Fitting a Helical Minibinder to a Charged Surface of a Bacterial Deaminase

An exposed, charged protein surface is awkward to recognize, because its side chains are already well solvated and a partner must compensate for the water it displaces. The site on this bacterial 2-iminobutanoate/2-iminopropanoate deaminase posed that problem, with glutamates and arginines interspersed along helices and loops.

Target sequence: MSKECLNPGGAAPALPLSHAVRANGFVFISGQLPVTASGEVPETFEGQLRQVFANLEAALEAAGSSLRKVVKTTVFLKDLNRFAELNEVYGEFFESEPPARSAYEVARLPKDALVEIEAIAVG

Starting 84-residue minibinder: DHHLPSGERRARLAVLEAELEALRAERQALRQEMAVLRAQIKAFKGDPGSPVLQQLEATLTAKKKELKELKAEIDDAMDAVRQQ

This is the structural model for those sequences.
């Protein structure tokens, strides 16, 4: 059994996590927050959601994977009333072969984010 | 290529990695252009049949296609890096 901890740009985060872990043909992606490279969080839900997908892509690529190889997502929403808005943007990234999905409302996310997504992909 | 000296293989890898990073920068720039277009379309106040709105939407559609192609180029570049 092998385990590889992988991060965009090669640098480990200061927090006790890896953005991606590759093991046994699978890639496990830590929940991605809508934080830009400069540490900013977009003001709108759509802006945050698109930033989360950009961050997911970066983490997947660090592990040699891609969005089209994702087999499961878990979507954490601050407000489940935004489910239709979620689906509009989410569908742009998972058009023809969507992964299995869980989506549910949470009490609070880091950075008071409106959305966070974790993923499992094949490698 | 498996017969290349280690210095030459390392130089080839550096070139491939630079090309990959350039493609990723292009993807980020394209995302920013698309974000501006989406904001312009959402803020549009004129007639829904307006040529201005039609042109904005056509431009966004063309950039969506460009983004899809760029993502495929990034996949190919990643494969090339791995094969080193």
């Amino acid at each position: 059994m092998s385990k590889e901890c992988l991060n965009p740009g090669g640098a480990a985060p200061a927090l006790p996590l890896s953005h991606a872990v590759r093991a046994n043909g699978f890639v496990f992606i830590s929940g991605q927050l809508p934080v830009t490279a400069s540490g900013e969080v977009p003001e709108t839900f759509e802006g945050q959601l698109r930033q989360v997908f950009a961050n997911l892509e970066a983490a997947l690529e660090a592990a040699g994977s891609s969005l089209r190889k994702v087999v499961k997502t878990t979507v954490f929403l601050k407000d489940l009333n935004r489910f239709a808005e979620l689906n509009e943007v989410y569908g742009e990234f998972f058009e023809s072969e969507p992964p299995a999905r869980s989506a549910y409302e949470v009490a609070r996310l880091p950075k008071d984010a409106l959305v966070e997504i974790e993923a499992i992909a094949v490698g | 290529d498996h017969h290349l000296p280690s210095g030459e293989r390392r130089a080839r890898l550096a070139v491939l990695e630079a090309e990959l990073e350039a493609l990723r920068a292009e993807r980020q720039a394209l995302r920013q252009e698309m974000a501006v277009l989406r904001a312009q379309i959402k803020a549009f106040k004129g007639d829904p049949g307006s040529p201005v709105l039609q042109q904005l939407e056509a431009t966004l559609t063309a950039k969506k296609k460009e983004l899809k192609e760029l993502k495929a180029e990034i996949d190919d570049a990643m494969d090339a890096v791995r094969q080193q």

The binder presented two helices to the site. Each trial made three swaps in the incumbent, the best design up to that point. All structures and effects on binding described here were computed, not measured.

Trial 1. R31Y+M78S+R82N altered both helices. On the first, Arg31 had paired with target Glu57 and rested on Ala54. On the second, Met78 had covered target Glu61 and Gly64, while Arg82 hydrogen-bonded to the Gly64 backbone, near target Arg22. The swaps greatly reduced predicted affinity. No reliable pose emerged, possibly because both helices lost contacts at once.

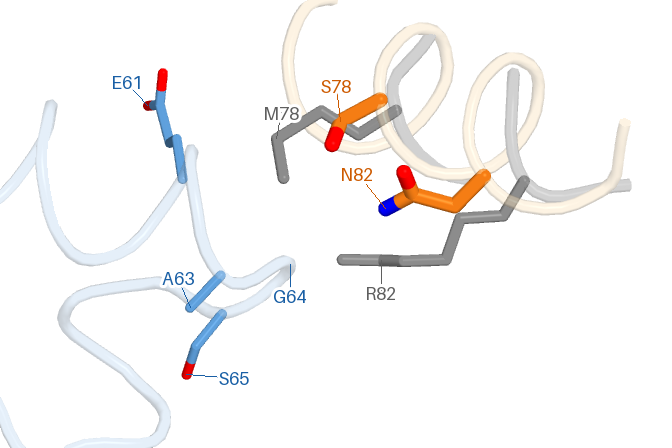
R82N and M78S overlaid on the earlier pose near target Glu61, Gly64 and Ser65, with old side chains gray, new ones orange and target residues blue. Dashes in these pictures mark polar contacts in a single prediction; some don't hold up in repeat predictions, and the text doesn't count them.

Trial 2. R38Y+D75S+R82T replaced Arg38, which paired with target Glu92 but lay against target Arg50, along with Asp75, the partner of target Arg68, and Arg82 at target Gly64. With these swaps, the modelled complex was about as tight as before, and the incumbent stayed. Tyr38 leaned on Arg50 and hydrogen-bonded to it, whereas Ser75 and Thr82 made no lasting contact. Relief of repulsion between arginines may have offset the losses.

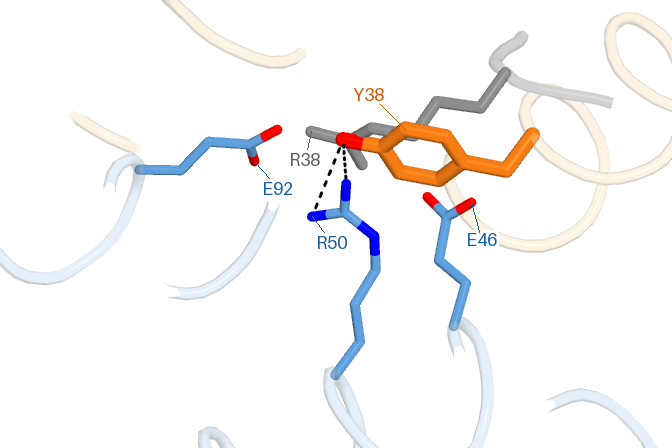
R38Y beside target Glu46, Arg50 and Glu92.

Trial 3. R27Q+R38L+I74M changed Arg27, salt-bridged to target Glu61, Arg38, bridged to target Glu92, and Ile74, which grazed Glu61. The swaps made the design a far poorer predicted binder, with no dependable placement. Removing two positive charges from a largely acidic interface was a plausible cause.

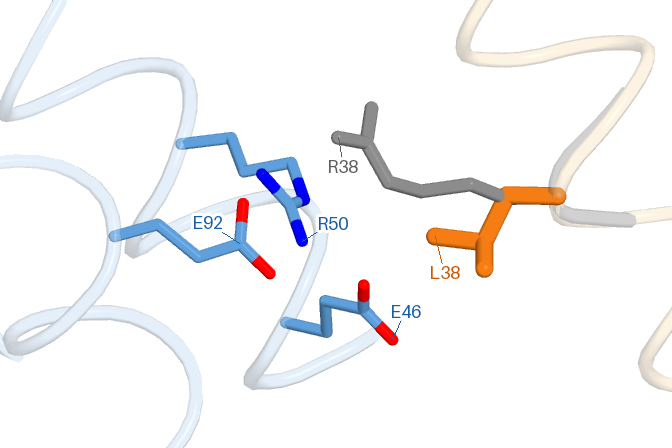
R38L overlaid on the earlier pose near target Glu46, Arg50 and Glu92.

Trial 4. R27Y+R38N+D75Y put neutral residues in place of the partners of target Glu61, Glu92 and Arg68, respectively. The computed effect on binding was strongly negative, and the pose was uncertain. Tyrosine and asparagine can form hydrogen bonds, but these probably could not stand in for three ion pairs.

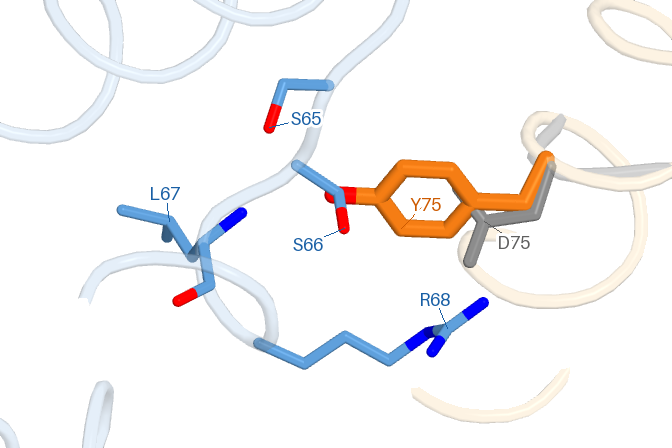
D75Y overlaid on the earlier pose near target Ser65, Ser66, Leu67 and Arg68.

Trial 5. R24L+R31Q+M78S exchanged two neighbors of target Glu61, the salt-bridging Arg24 and the nonpolar Met78, along with Arg31 at target Glu57. Predicted binding was much weaker than the incumbent's. Although no convincing complex was available to inspect, the result suggested that contacts around these two glutamates mattered.

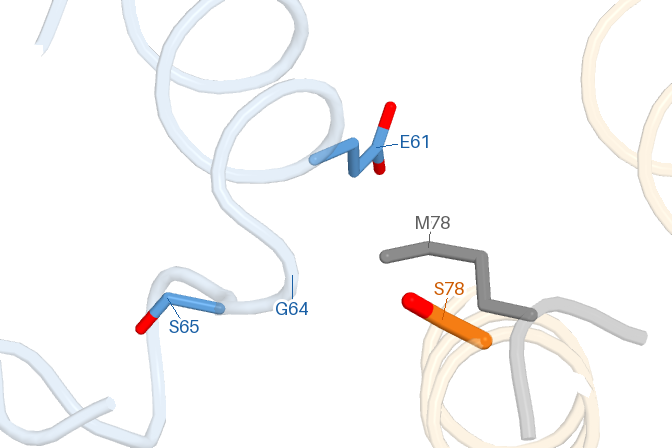
M78S beside target Glu61, Gly64 and Ser65.

Trial 6. R38Y+E57R+K71M changed Arg38 at target Arg50 and Glu92, the binder's own Glu57, which had no steady partner, and Lys71, paired with target Glu57. The swaps were roughly neutral for predicted affinity and were not kept. The binder shifted, setting Tyr38 against target Glu92 and Met71 against target Arg68. Arg31 moved from target Ala54 to Phe93, and Arg27 gained a bridge to target Glu57, perhaps compensating for the missing lysine.

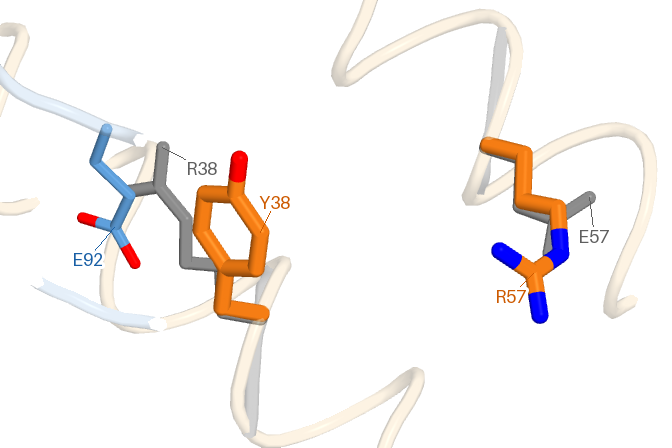
R38Y and E57R with target Glu92, the old binder overlaid on the new pose.

Trial 7. R27K+R38H+R82L replaced the arginines that met target Glu61, Glu92 and Gly64. Once these swaps were introduced, the predicted complex was far weaker and had no settled geometry. Lysine preserves charge but lacks arginine's broad, hydrogen-bonding guanidinium group, a difference that may have counted at position 27.

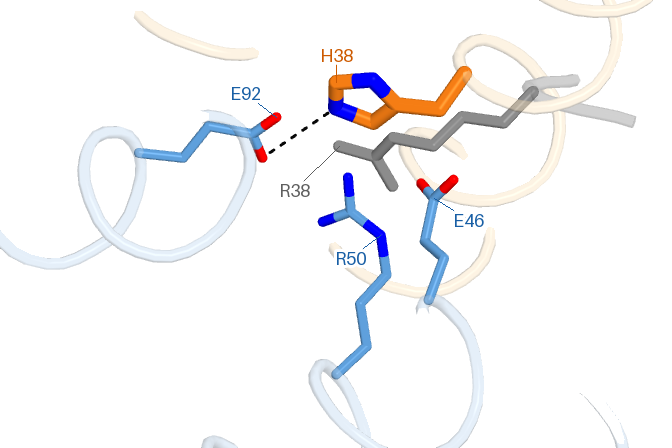
R38H beside target Glu46, Arg50 and Glu92.

Trial 8. R31V+K42I+I74A altered Arg31 at target Ala54 and Glu57, the unengaged Lys42, and Ile74 at the edge of target Glu61. This made the design a much poorer binder in the calculation, without a trustworthy pose. Valine could not reproduce the Glu57 salt bridge, and two new beta-branched residues may also have destabilized the first helix.

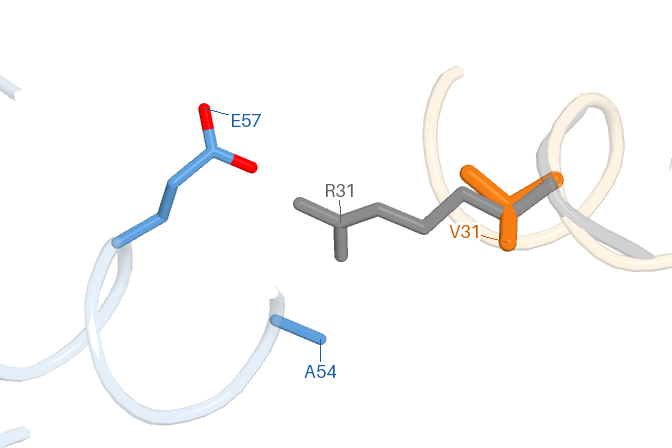
R31V overlaid on the earlier pose near target Ala54 and Glu57.

Trial 9. R27S+R38Y+D75E revisited the partners of target Glu61, Glu92 and Arg68. The effect on predicted binding was sharply negative, and the binder could not be placed reliably. Since Tyr38 had been tolerated twice and Glu75 conserved the charge, loss of Arg27 was the likeliest explanation.

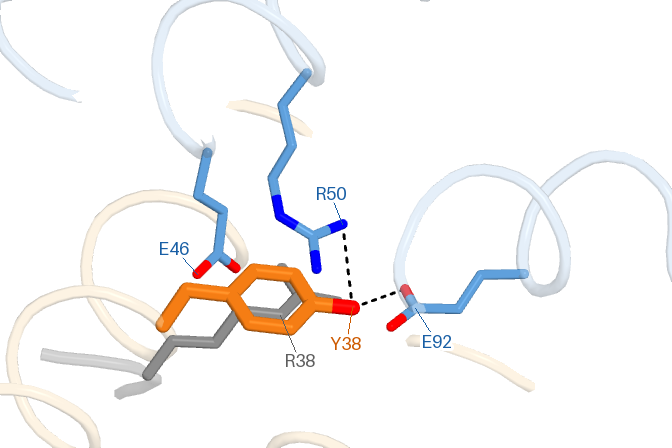
R38Y near target Glu46, Arg50 and Glu92.

Trial 10. R24Y+R38D+M78K changed Arg24 and Met78, both on target Glu61, and reversed the charge facing target Arg50 and Glu92. Binding was predicted to be far weaker than the incumbent's, with no clear pose. Asp38 might have been repelled by Glu92, but its effect could not be separated from the changes around Glu61.

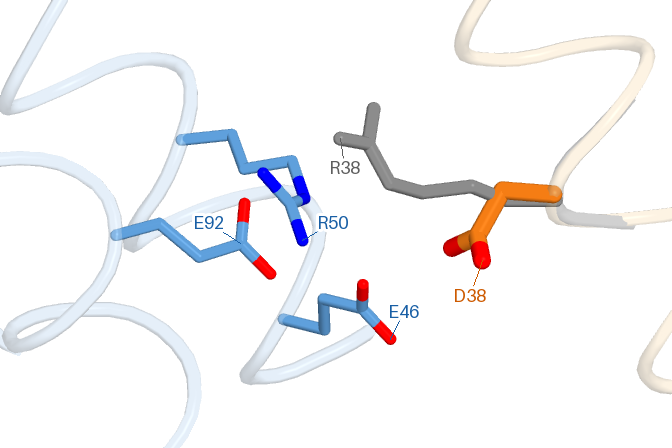
R38D overlaid on the earlier pose near target Glu46, Arg50 and Glu92.

Trial 11. R27K+R31L+I74N replaced the arginines bridging target Glu61 and Glu57, plus Ile74, which brushed Glu61. The swaps severely reduced computed affinity and left the pose unresolved. Lysine and leucine presumably could not maintain the arginines' hold on the two carboxylates.

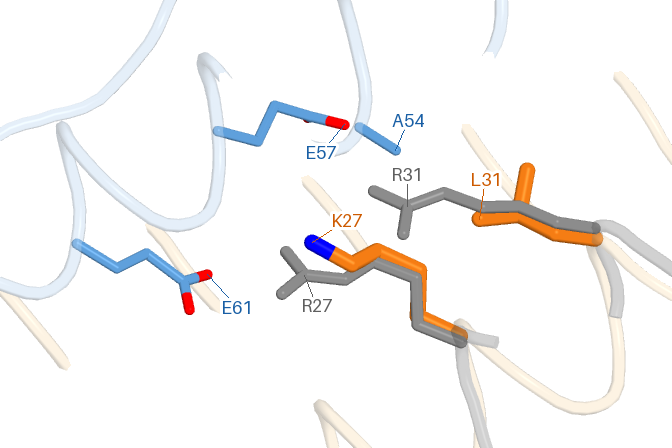
R27K and R31L beside target Ala54, Glu57 and Glu61.

Trial 12. R38Y+K45R+D47N changed Arg38, at target Arg50 and Glu92, and two binder residues without steady contacts, Lys45 and the loop's Asp47. The modelled complex was essentially no different in strength, so the incumbent remained. Tyr38 again lay against Arg50 with a hydrogen bond, apparently a fair exchange for a salt bridge burdened by nearby repulsion.

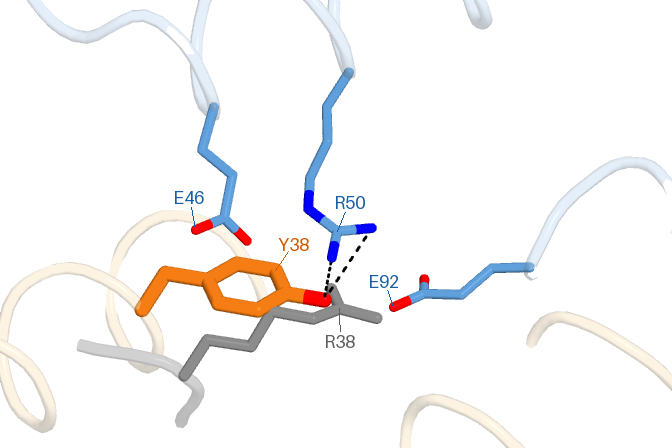
R38Y with target Glu46, Arg50 and Glu92.

Trial 13. R24E+R27K+R31N exchanged the whole row of arginines facing target Glu61 and Glu57. The design became a far poorer predicted binder, lacking any credible pose. An acid opposite Glu61 probably added repulsion to the loss of attraction.

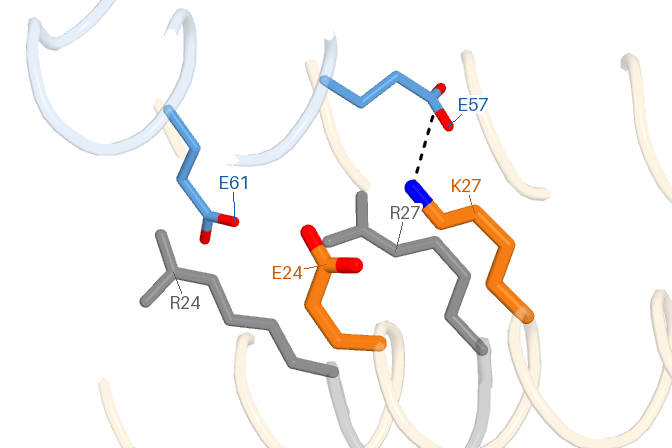
R27K and R24E beside target Glu57 and Glu61.

Trial 14. K42R+K71L+A72D replaced Lys71, the partner of target Glu57, and the unengaged Lys42 and Ala72. The computed effect on binding was strongly positive, and the variant became the incumbent. In a shifted pose, Leu71 rested on target Arg68 and made a backbone hydrogen bond with it, while Asp72 added a salt bridge to the same residue. Arg42 only grazed target Glu46 and Glu88. As in trial 6, Arg27 reached target Glu57 and Arg31 traded Ala54 for Phe93, and here Arg38 moved clear of target Arg50. Because a similar shift had brought no gain then, fuller engagement of Arg68 was a likely contributor, though no swap was isolated.

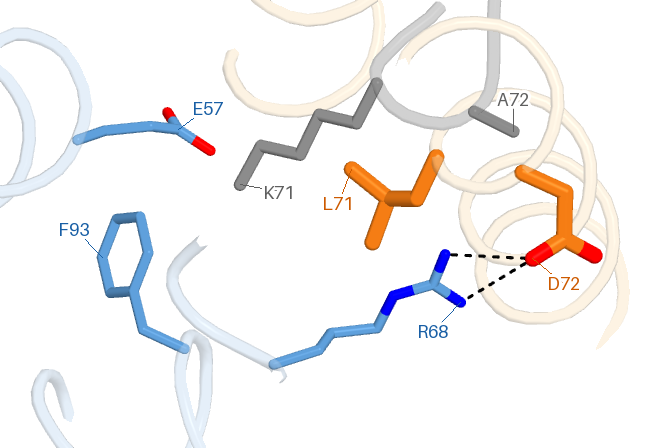
K71L and A72D with target Glu57, Arg68 and Phe93.

Trial 15. R38Y+F44N+D75E changed Arg38, now bridging target Glu92 and Glu95, Phe44, which had no steady target contact, and Asp75 at target Arg68. Predicted binding was stronger than the incumbent's, and all three swaps were carried forward. Glu75 retained Arg68 and hydrogen-bonded to target Ser66, plausibly through the reach of its extra methylene. Tyr38 lay on Glu92 while Arg42 took over the salt bridge to it, which may have made a charge at position 38 dispensable.

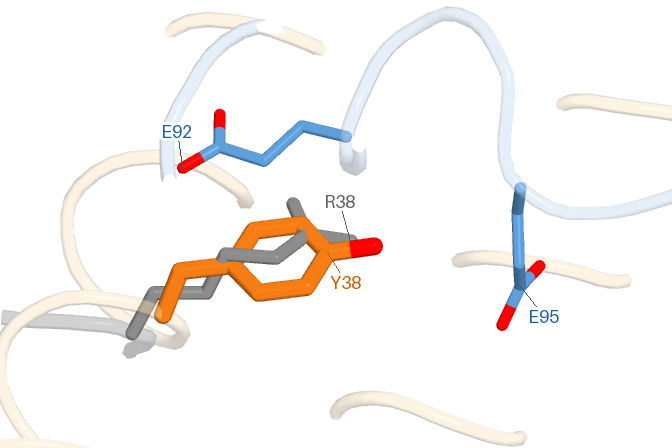
R38Y beside target Glu92 and Glu95.

Trial 16. R24N+R27L+A35R altered Arg24 at target Glu61, Arg27 spanning target Glu57 and Glu61, and Ala35, which skimmed target Arg50 and Glu92. The swaps greatly reduced expected affinity, and no reliable complex was found. An arginine farther along the helix seemingly could not replace the two removed, and it may have been repelled by Arg50.

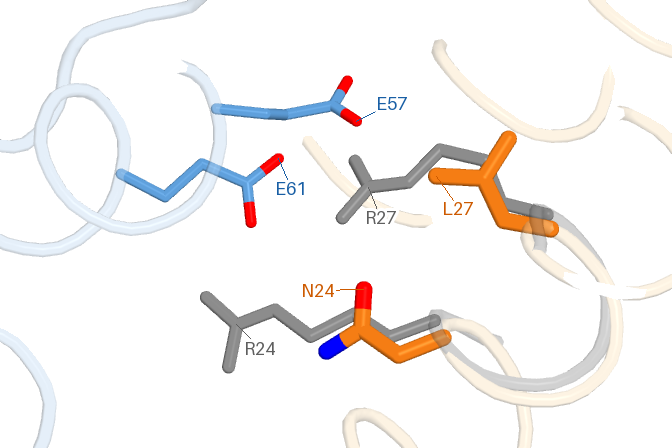
R27L and R24N overlaid on the earlier pose near target Glu57 and Glu61.

Trial 17. R42K+K68P+E75D changed Arg42, which bridged target Glu88 and Glu92, binder Lys68, lightly touching target Arg68, and Glu75 at target Ser66 and Arg68. With these swaps, the modelled complex was weaker. Lys42 held only Glu88, and Asp75 only Arg68, suggesting that shorter side chains could not serve two partners. Pro68 still grazed the target but may have strained the second helix.

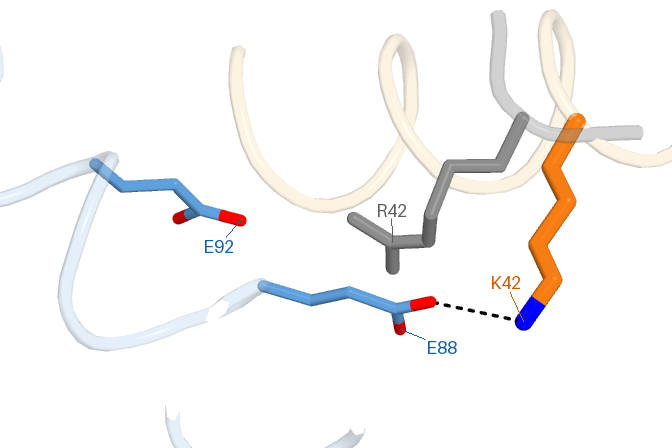
R42K beside target Glu88 and Glu92.

Trial 18. K45R+L71M+E73Q replaced Leu71, on target Arg68, and the unengaged Lys45 and Glu73. The result was a roughly equivalent predicted binder and was not adopted. Met71 preserved the packing, suggesting that either nonpolar chain would serve, and Gln73 remained free of the target. Arg45 gained a bridge to target Glu88, a contact that brought no evident benefit.

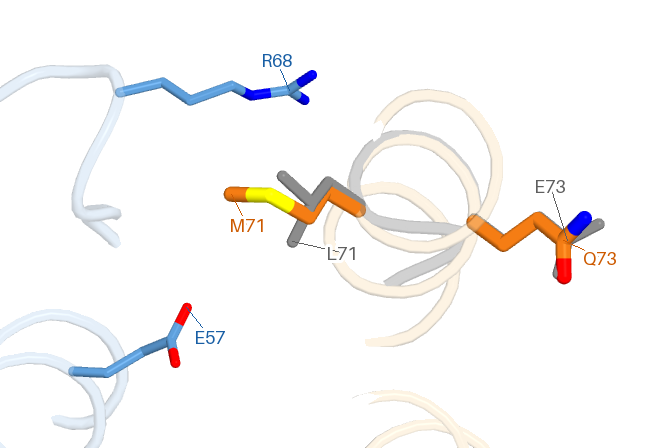
L71M and E73Q with target Glu57 and Arg68.

Trial 19. R31Y+D72K+M78L changed Arg31 at target Glu57 and Phe93, Asp72 at target Arg68, and Met78 over target Glu61 and Gly64. Computed binding was far weaker than the incumbent's. Tyr31 kept both neighbors, but with a hydrogen bond in place of the salt bridge. Lys72 found no partner, Leu78 touched only Glu61, and Arg42 traded target Glu92 for Glu46. The lost ion pairs at positions 31 and 72 probably contributed.

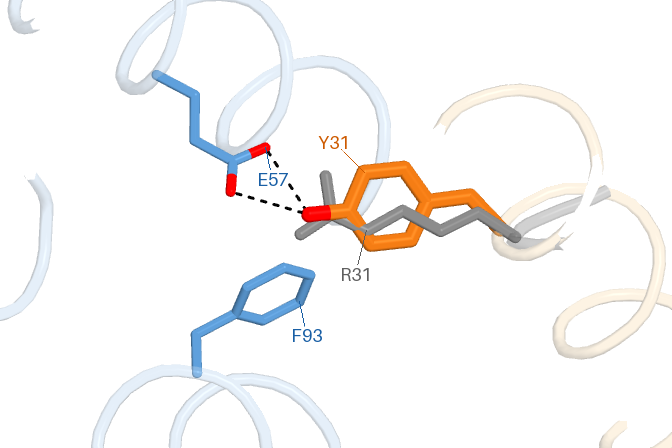
R31Y with target Glu57 and Phe93, the old binder overlaid on the new pose.

The best design was that of trial 15, carrying R38Y+K42R+F44N+K71L+A72D+D75E. It was predicted to bind far better than the starting design, in a confidently modelled pose that also paired binder Lys64 with target Glu95.

Final sequence: DHHLPSGERRARLAVLEAELEALRAERQALRQEMAVLYAQIRANKGDPGSPVLQQLEATLTAKKKELKELLDEIEDAMDAVRQQ

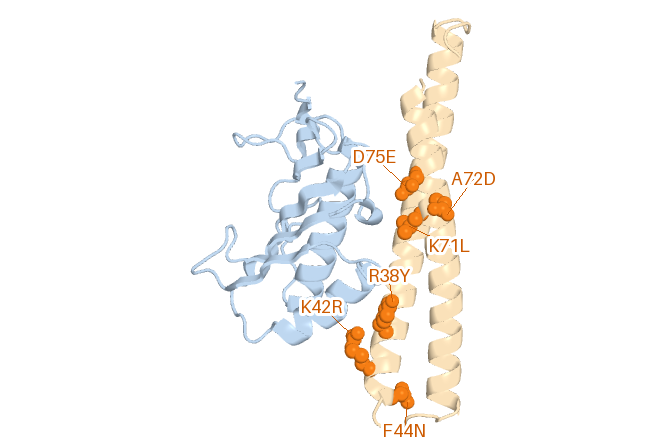
The final complex, with the target pale blue, the binder pale orange and side chains that differ from the start as orange spheres.

The predictions favored arginines at binder positions 24, 27 and 31, facing target Glu61 and Glu57, with Met78 covering Glu61 and Gly64. Every variant that altered one of these fared far worse, even with lysine at 27, although none was changed alone. Around target Arg68, the preferred arrangement was leucine or methionine at 71, aspartate at 72, and glutamate at 75 reaching target Ser66. Tyrosine at 38 suited target Glu92, alongside an arginine at 42 spanning Glu88 and Glu92. The calculations argued against neutralizing or reversing the arginine row and, more tentatively, against a positive charge at 72, shorter side chains at 42 and 75, or proline within the second helix.